# Fitting a minibinder to an ADP ribosyltransferase domain-containing protein

This site on an ADP ribosyltransferase domain-containing protein from Rotaria sp. Silwood1 mixes nonpolar side chains with asparagines, histidines and tyrosines across a largely helical surface. A binder has to cover the nonpolar patches without leaving the polar groups cut off from hydrogen-bond partners. The design here is an 81-residue minibinder that meets the site with helices 1 and 3 and a C-terminal tail.

Target sequence: MKNKSEKILILYRGLKMEEEELKTLKQNEGSLISTNGFLSTSRSKNVALKFAKKSPKRSDIVPVLYEIECNIQELDTIIFADITEFSVYANESEVLFDLGSTFEIISVKEDFQLNLWLIKLRASNKGTKIAKEYIELNRKEEEETSIELIFGKLLADMGQYDQALKYFQNLLLDDHTEKDDIATINNLIGTIYYHKDDFKQALQYYELAYNLMMNNKPIRMKDSVKPLTNIGLVYHRKGQYDRAYELYMKSLAIYNIYYGREHIKSTKILMNIGNIYTETRKYNHALQYYQNVLKIQQQYLPSYHIDIAMTLNNIAVVYHKLNNLDHALDISDEDSPELHYATSLGQRHKSPEFEP

Starting binder sequence: MENVILELKYAKESLETIAAYYAYEGEDAQEYIENAQIAGAMLEKVREKKKNGESLTEEDYDRIDDIMEKYFGGNVFAQDQ

Predicted structure:
């Protein structure tokens, strides 16, 4: 039987912060953040205040005190250590938080007695808990992804693009971020810019991710499919279908080597090829691709999986386009103004009603 | 007319799958359930007209267009990696 003893530890860090970073923290009160790298803290408020109150070197930098609340019994997934006895500065009472520690921003307020900004944080396992739930829903796709990357992906999936960008950019600056994660983080940043319709930045980050993987020793050929396909998707969105098709076919060829043909890993690429055929009005080819994707998805995914619904939608859209063509041809007896294809379902002219 | 039946069949199945997805997530799925029923009703109407040798009217085609525009926007879904 374990003794339950609730212990709350208050830790401090004094630092200088740019006014723009401070404004961002204040705007995100109540949100989770991750620190950049290992976070050195002190049990001594006076030691932390000394570091905060050193003269600033620039006018846009302000003194800040972090005050961090830790409930030790609730934080079994956050690693921190008391390293006071190993510190060169033995009087600092230093406590070190590991990479991947997350903190809830409780408040950001100017403290006029201390003449600094007081930022109250709470060490939290909430980001780790959310990441575990996401992993269970997507287990086959998330088996080797670090919890830190999953958290940033979840932020982006919830539409929190600016927070996700800041989070990943901080991971790139962290010396403790795994080398192999650098390329993956750049691909994820590219995807965030893609969803923001910033295709220039999306391409820049995707190409960086691809080049990092191809220059790796050994070459990360299998991993390169993600940024390679995403580059194709950017060109696809820009209407450059030949270029997109070339990149998708290259991506598919790599996955066929590693997984074999008609594998669940390839279904997103196969669907995007089908989409090129739909958008270039090669409807029978599009249906062949979508039907193959649907067959594979139904073999591997639960029946309620959103990817199945997307594939079913795409099949329905192709049949709708085919039926509109057939209807337009049916009303073109002698002189029909509606012989031309509809440009899209959202912009299609309704066929005139012809009554005999 | 077989392709019209297939269009409505796949539209109904997509809406039912989306409804099941939201129900699994603990979210309100009622709008998708209702629209799957609308697509299903139109599907049965088209099947009945086929069985009776009847042609689809312009009103029928307008109804099908409305079903497809409301929840699909006339666009295919793309997927990133």
């Amino acid at each position: 039987m374990k003794n339950k003893s609730e212990k709350i530890l208050i830790l401090y860090r004094g630092l200088k912060m740019e006014e723009e970073e401070l404004k961002t923290l204040k705007q995100n009160e109540g949100s989770l953040i991750s620190t950049n790298g290992f976070l050195s803290t002190s049990r001594s408020k006076n030691v932390a205040l000394k570091f905060a109150k050193k003269s600033p070197k620039r006018s846009d930098i302000v003194p800040v005190l972090y005050e961090i609340e830790c409930n030790i019994q609730e934080l079994d997934t956050i690693i921190f250590a008391d390293i006071t006895e190993f510190s060169v500065y033995a009087n600092e009472s230093e406590v070190l938080f590991d990479l991947g520690s997350t903190f809830e921003i409780i408040s950001v307020k100017e403290d006029f007695q201390l003449n600094l900004w007081l930022i109250k944080l709470r060490a939290s396992n909430k980001g780790t808990k959310i990441a575990k739930e996401y992993i269970e829903l997507n287990r086959k796709e998330e088996e080797e992804t670090s919890i830190e990357l999953i958290f940033g992906k979840l932020l982006a999936d919830m539409g929190q693009y600016d927070q996700a960008l800041k989070y990943f950019q901080n991971l790139l600056l962290d010396d403790h971020t795994e080398k192999d994660d650098i390329a993956t983080i750049n691909n994820l940043i590219g995807t965030i810019y893609y969803h923001k319709d910033d295709f220039k930045q999306a391409l820049q980050y995707y190409e960086l991710a691809y080049n990092l993987m191809m220059n790796n020793k050994p070459i990360r050929m299998k991993d390169s499919v993600k940024p390679l396909t995403n580059i194709g998707l950017v060109y696809h969105r820009k209407g450059q279908y030949d270029r997109a098709y070339e990149l998708y076919m290259k991506s598919l060829a790599i996955y066929n080597i590693y997984y074999g043909r008609e594998h669940i890993k390839s279904t997103k690429i196969l669907m995007n090829i089908g989409n090129i055929y739909t958008e270039t009005r090669k409807y029978n080819h599009a249906l062949q691709y979508y039907q193959n994707v649907l067959k594979i998805q139904q073999q591997y995914l639960p029946s309620y999986h959103i990817d199945i619904a997307m594939t079913l939608n795409n099949i329905a859209v192709v049949y709708h386009k085919l039926n509109n063509l057939d209807h337009a041809l049916d009303i073109s007896d002698e002189d029909s103004p509606e012989l031309h294809y509809a440009t899209s379902l959202g912009q299609r002219h309704k066929s005139p009603e012809f009554e005999p | 007319m077989e392709n019209v039946i297939l269009e409505l069949k796949y539209a109904k199945e997509s809406l039912e799958t989306i409804a099941a997805y939201y129900a699994y997530e603990g979210e309100d799925a009622q709008e998708y359930i209702e629209n799957a029923q609308i697509a299903g009703a139109m599907l049965e109407k088209v099947r009945e007209k086929k069985k009776n040798g009847e042609s689809l009217t312009e009103e029928d085609y307008d109804r099908i267009d409305d079903i497809m525009e409301k929840y699909f926007g006339g666009n295919v879904f793309a997927q990133d990696q």

All structures and outcomes here are computed predictions, with no binding measured. Each round mutates the parent sequence, meaning the best design so far, and is compared with it.

## The helices and the tip of the tail

Round 1. What does V4A do in binder helix 1, where the valine rests against target N323?

Prediction: The variant is expected to be a much stronger binder, and it becomes the parent sequence. The alanine only grazes target N323, but the pose shifts, bringing binder N3, E7 and E58 against target L322, N323 and H327, respectively. Alanine suits a helix better than branched valine does, and its small size may let the binder settle more favorably.

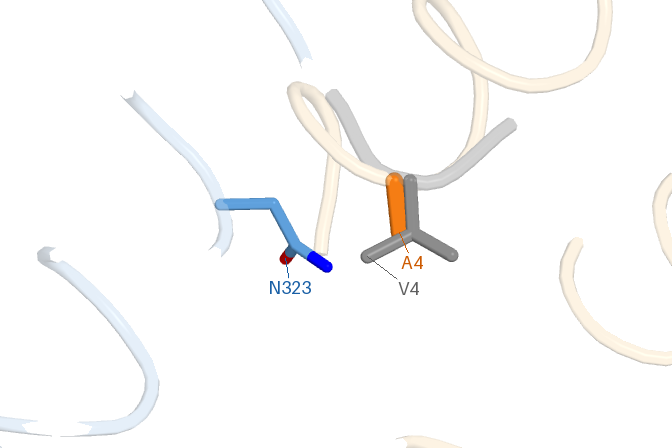
Binder mutation V4A beside target N323, with the old side chain gray, the new one orange and the target blue. Dashes in these pictures mark polar contacts in a single prediction; the text goes by what most predictions agree on, which may be fewer bonds.

Round 2. Binder E7 lies against target Y319, H320 and N323 and hydrogen-bonds to H320, while binder Y61 in helix 3 touches target H327. What follows from E7K with Y61H?

Prediction: Predicted affinity falls sharply, and neither mutation is kept. Both new residues retain those neighbors, but the pose shifts, and binder A20 and E58 lose their packing against target Y304 and H327. A long, positive lysine may fit poorly here, though its effect cannot be separated from that of Y61H.

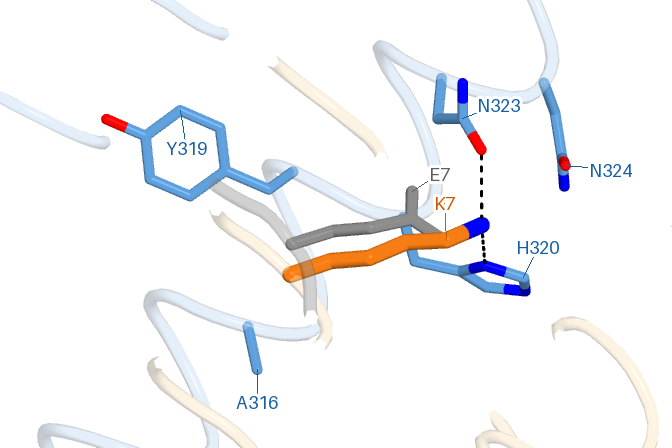
E7K near target Y319, H320 and N323.

Round 3. At the tail's tip, binder Q81 touches target K226 and T229, and its backbone hydrogen-bonds to target N230. How does Q81S fare?

Prediction: Predicted binding is essentially unchanged, so the parent sequence stays. In a shifted pose, serine loses target T229 but keeps the other contacts, suggesting that the longer side chain adds little.

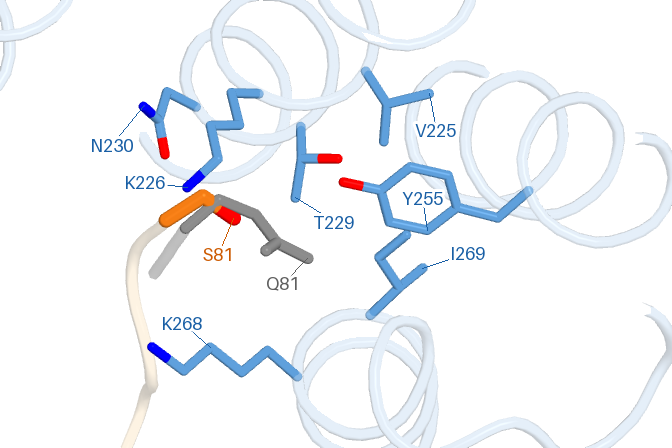
Q81S near target K226, T229 and N230.

Round 4. What happens with E7A, which removes the glutamate that touches target Y319, H320 and N323 and hydrogen-bonds to H320?

Prediction: Predicted binding is improved, and E7A joins V4A in the parent sequence. Alanine still meets target Y319 and H320, and binder D65 now hydrogen-bonds to that histidine. A methyl group probably supplies enough packing without the cost of partly burying a charge.

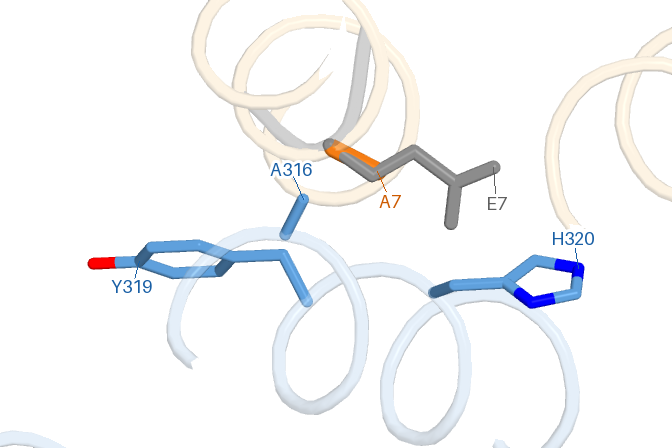
E7A near target A316, Y319 and H320, with the old binder overlaid on the new pose.

## The tail loop

Round 5. Binder Q79 lies along target K268 and M310, with a backbone hydrogen bond to target N272. What is the effect of Q79F?

Prediction: Predicted affinity holds about level, and the mutation is set aside. The ring keeps these contacts and adds target M271, so the extra nonpolar contact brings no evident benefit.

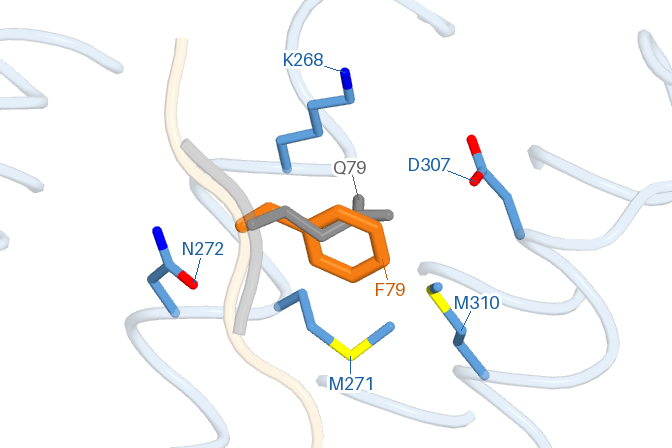
Q79F near target K268, M271, N272 and M310.

Round 6. What if Q79A and Q81M together replace the glutamines that touch target K268 and M310, and target K226 and T229, respectively?

Prediction: The variant is expected to bind about as well as the parent sequence, which is retained. The pose shifts, with alanine moving to target Y194 and methionine to target K153, L188 and T191. Binder G74 gains a backbone hydrogen bond to target N313, while binder F77 loses its bond to target N275. The tail may have several comparable resting places.

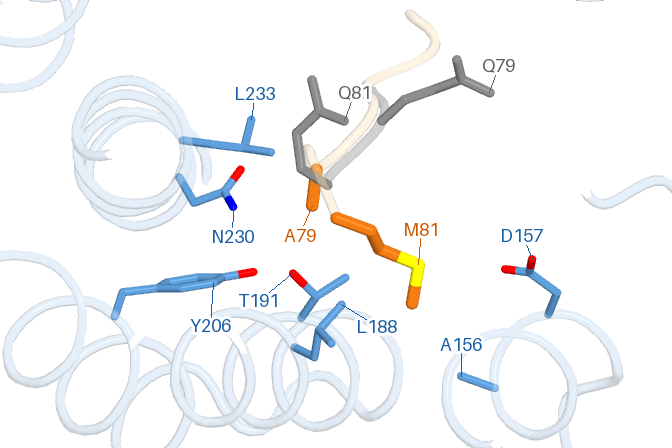
Q79A and Q81M with target L188, T191, N230 and L233.

Round 7. Binder F77 touches target M310 and N313 and bonds through its backbone to target N275 and N314, while binder D80 hydrogen-bonds to target H195. What do F77Y and D80Q do?

Prediction: The pair leaves predicted binding about the same and is not carried forward. Tyrosine reproduces the phenylalanine's contacts. Glutamine hydrogen-bonds to target T191 instead and leans on target Y194 and L233, possibly an even exchange.

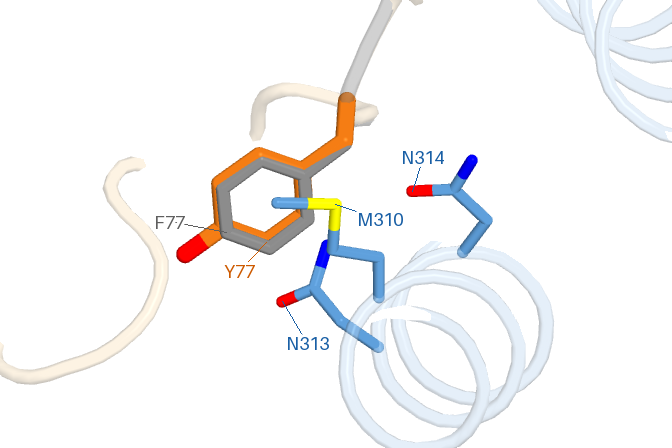
F77Y near target M310, N313 and N314.

Round 8. How does Q79Y compare with the glutamine lying against target K268 and M310?

Prediction: Predicted binding is effectively unchanged, and glutamine stays. Tyrosine touches target K268 and M271 and hydrogen-bonds to target D307. The backbone bond to target N272 persists, and side-chain identity seems to matter little here.

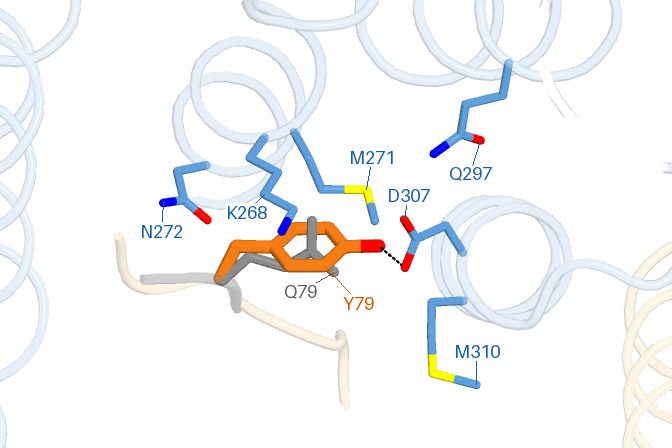
Q79Y near target K268, M271, N272 and D307.

## Across the binder's helices

Round 9. Binder T17 sits against target Y304, I308 and A309, and binder Y61 against target N323 and H327. What comes of T17M with Y61E?

Prediction: Predicted binding is weaker, and both are dropped. Methionine trades target Y304 for S303 and L312, while glutamate hydrogen-bonds to target N323 and stays beside H327. Binder Y10 loses its hydrogen bond to target Q291. That loss may contribute, but either mutation could be responsible.

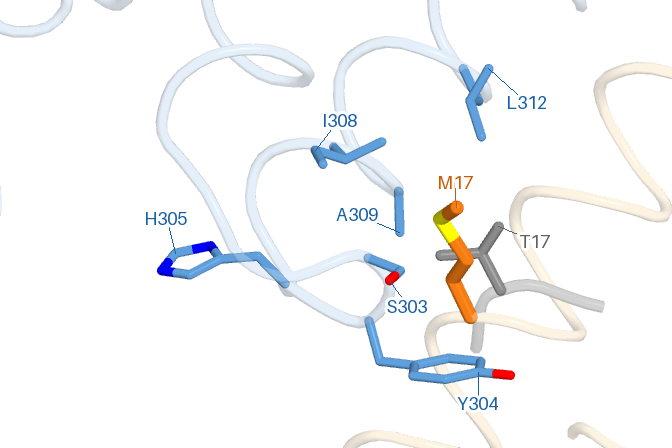
T17M near target S303, Y304, I308, A309 and L312.

Round 10. Binder A7 contacts target Y319 and H320. What does A7W change?

Prediction: This variant is expected to be a weaker binder, so alanine remains. Tryptophan keeps those contacts and reaches target A316, while binder M68 moves from target A316 to V317. The bulky ring probably crowds its own neighbor, consistent with a position that prefers a small residue.

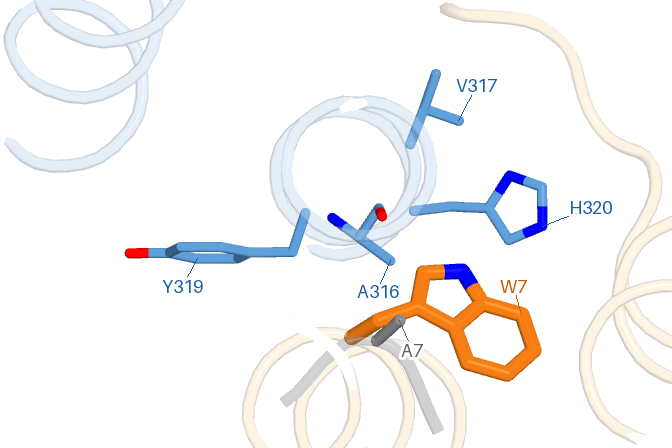
A7W near target A316, V317, Y319 and H320.

Round 11. Binder E13 only brushes target L312. What is the result of E13M?

Prediction: There is no clear change in predicted affinity, and the parent sequence stands. Methionine lies more fully against the leucine, a reasonable nonpolar match, and the contacts do not explain why this brings no gain.

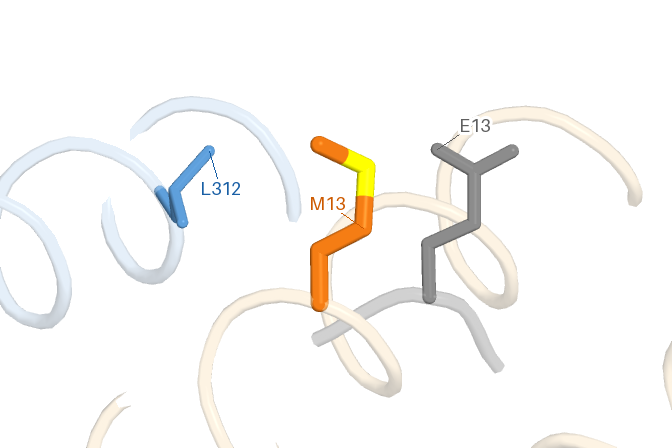
E13M beside target L312.

Round 12. How does Y24I fare in helix 1, where binder Y24 leans on target Y304?

Prediction: Predicted binding is about the same, and the mutation is not adopted. Isoleucine maintains the contact, although binder T17 loses touch with target I308. An aromatic ring appears dispensable here.

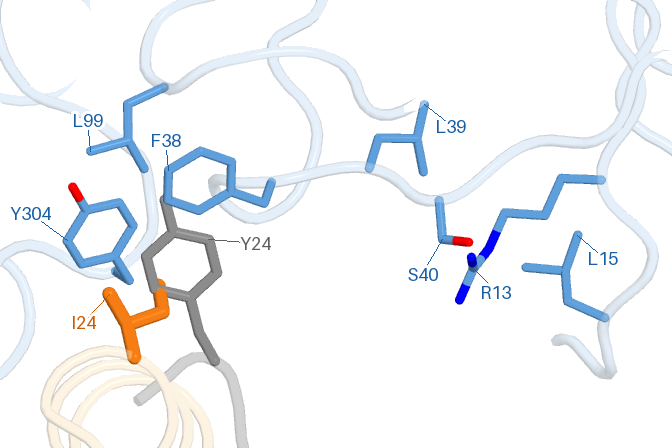
Y24I near target L99 and Y304.

Round 13. In helix 2, binder I33 makes glancing contact with target R58. Does I33V matter?

Prediction: Predicted affinity stays roughly level, and isoleucine is retained. Valine has no lasting target contact, which suggests a position peripheral to the interface.

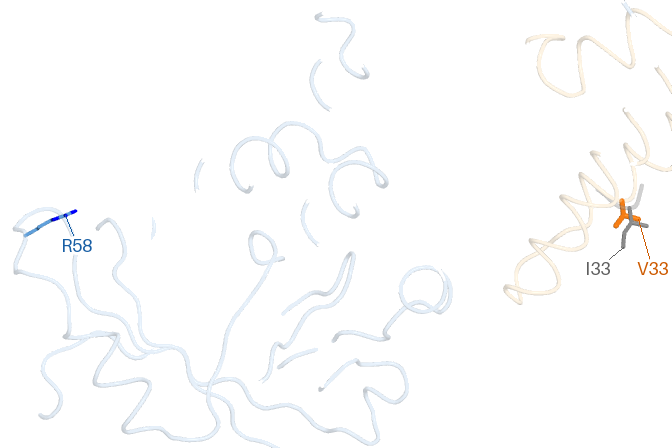
I33V with target R58.

Round 14. What about Y24Q, which puts a polar amide in place of the ring touching target Y304?

Prediction: With predicted binding essentially unchanged, tyrosine stays. Glutamine also reaches target Y304, while binder F72 loses contact with target N313. The position seems to accept aromatic, aliphatic and polar residues alike.

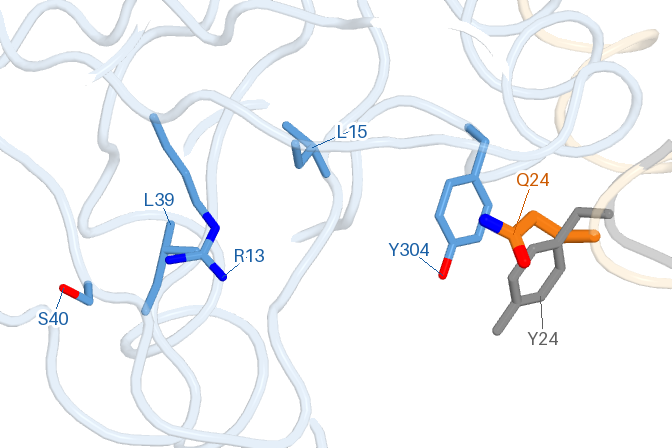
Y24Q near target L39, S40 and Y304.

## Helix 1 and the base of the tail

Round 15. Binder I18 rests on target A309, and the backbone of binder N75 hydrogen-bonds to target N313. What happens with I18T and N75V?

Prediction: Predicted affinity rises, and both mutations enter the parent sequence. Threonine only skims target I306 and A309. In a shifted pose, the new valine nestles among target N275, T278, N314 and V317, where binder V76 sits in the starting design. Binder V76 takes over the backbone bonds to target N275 and N314, and binder F77 moves to target L233, H236 and R237. A compact nonpolar residue may favor this new alignment of the tail, but neither mutation is tested alone.

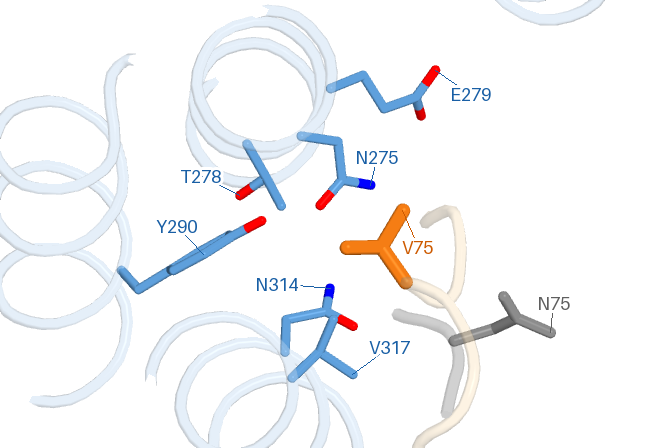
N75V among target N275, T278, N314 and V317.

## The whole interface

The best design carries V4A, E7A, I18T and N75V. It is expected to be a much stronger binder than the starting design, and its interface is modelled with confidence.

Final binder sequence: MENAILALKYAKESLETTAAYYAYEGEDAQEYIENAQIAGAMLEKVREKKKNGESLTEEDYDRIDDIMEKYFGGVVFAQDQ

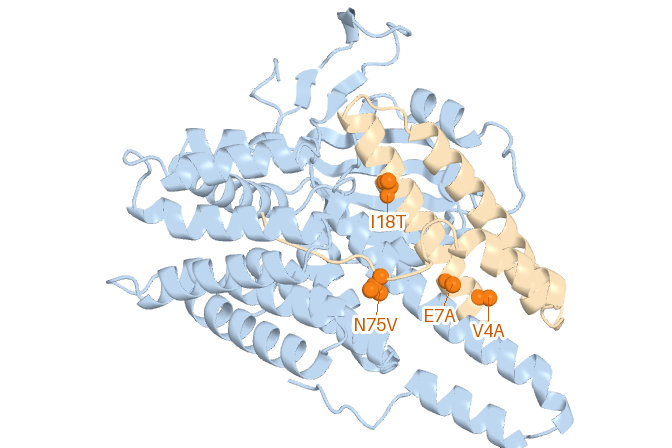
The final complex, with the target pale blue, the binder pale orange and side chains that differ from the start as orange spheres.

What does this target want from a binder?

The predictions favor a helix laid along the target from Y304 to N323. Binder Y10 covers target L312, I315, A316 and Y319 and hydrogen-bonds to Q291. Nearby, the small hydroxyl side chain of binder S14 bonds to the backbone of target A309, and binder T17 meets target Y304 and I308. From helix 3, binder Y61 sets a ring against target H327, while acidic D65 and nonpolar M68 engage target H320. These roles rest on modelled contacts rather than isolated mutations.

The clearest predicted preference is for small, helix-friendly alanine at binder positions 4 and 7. Valine at 75 is favored together with threonine at 18, in a pose where the tail's backbone hydrogen-bonds to target asparagines. The mutations tried at binder positions 13, 24, 33, 77 and 79 to 81 make little difference, although the tail variants precede its final realignment. The predictions argue against a bulky ring at binder position 7, and against the pairs E7K with Y61H and T17M with Y61E.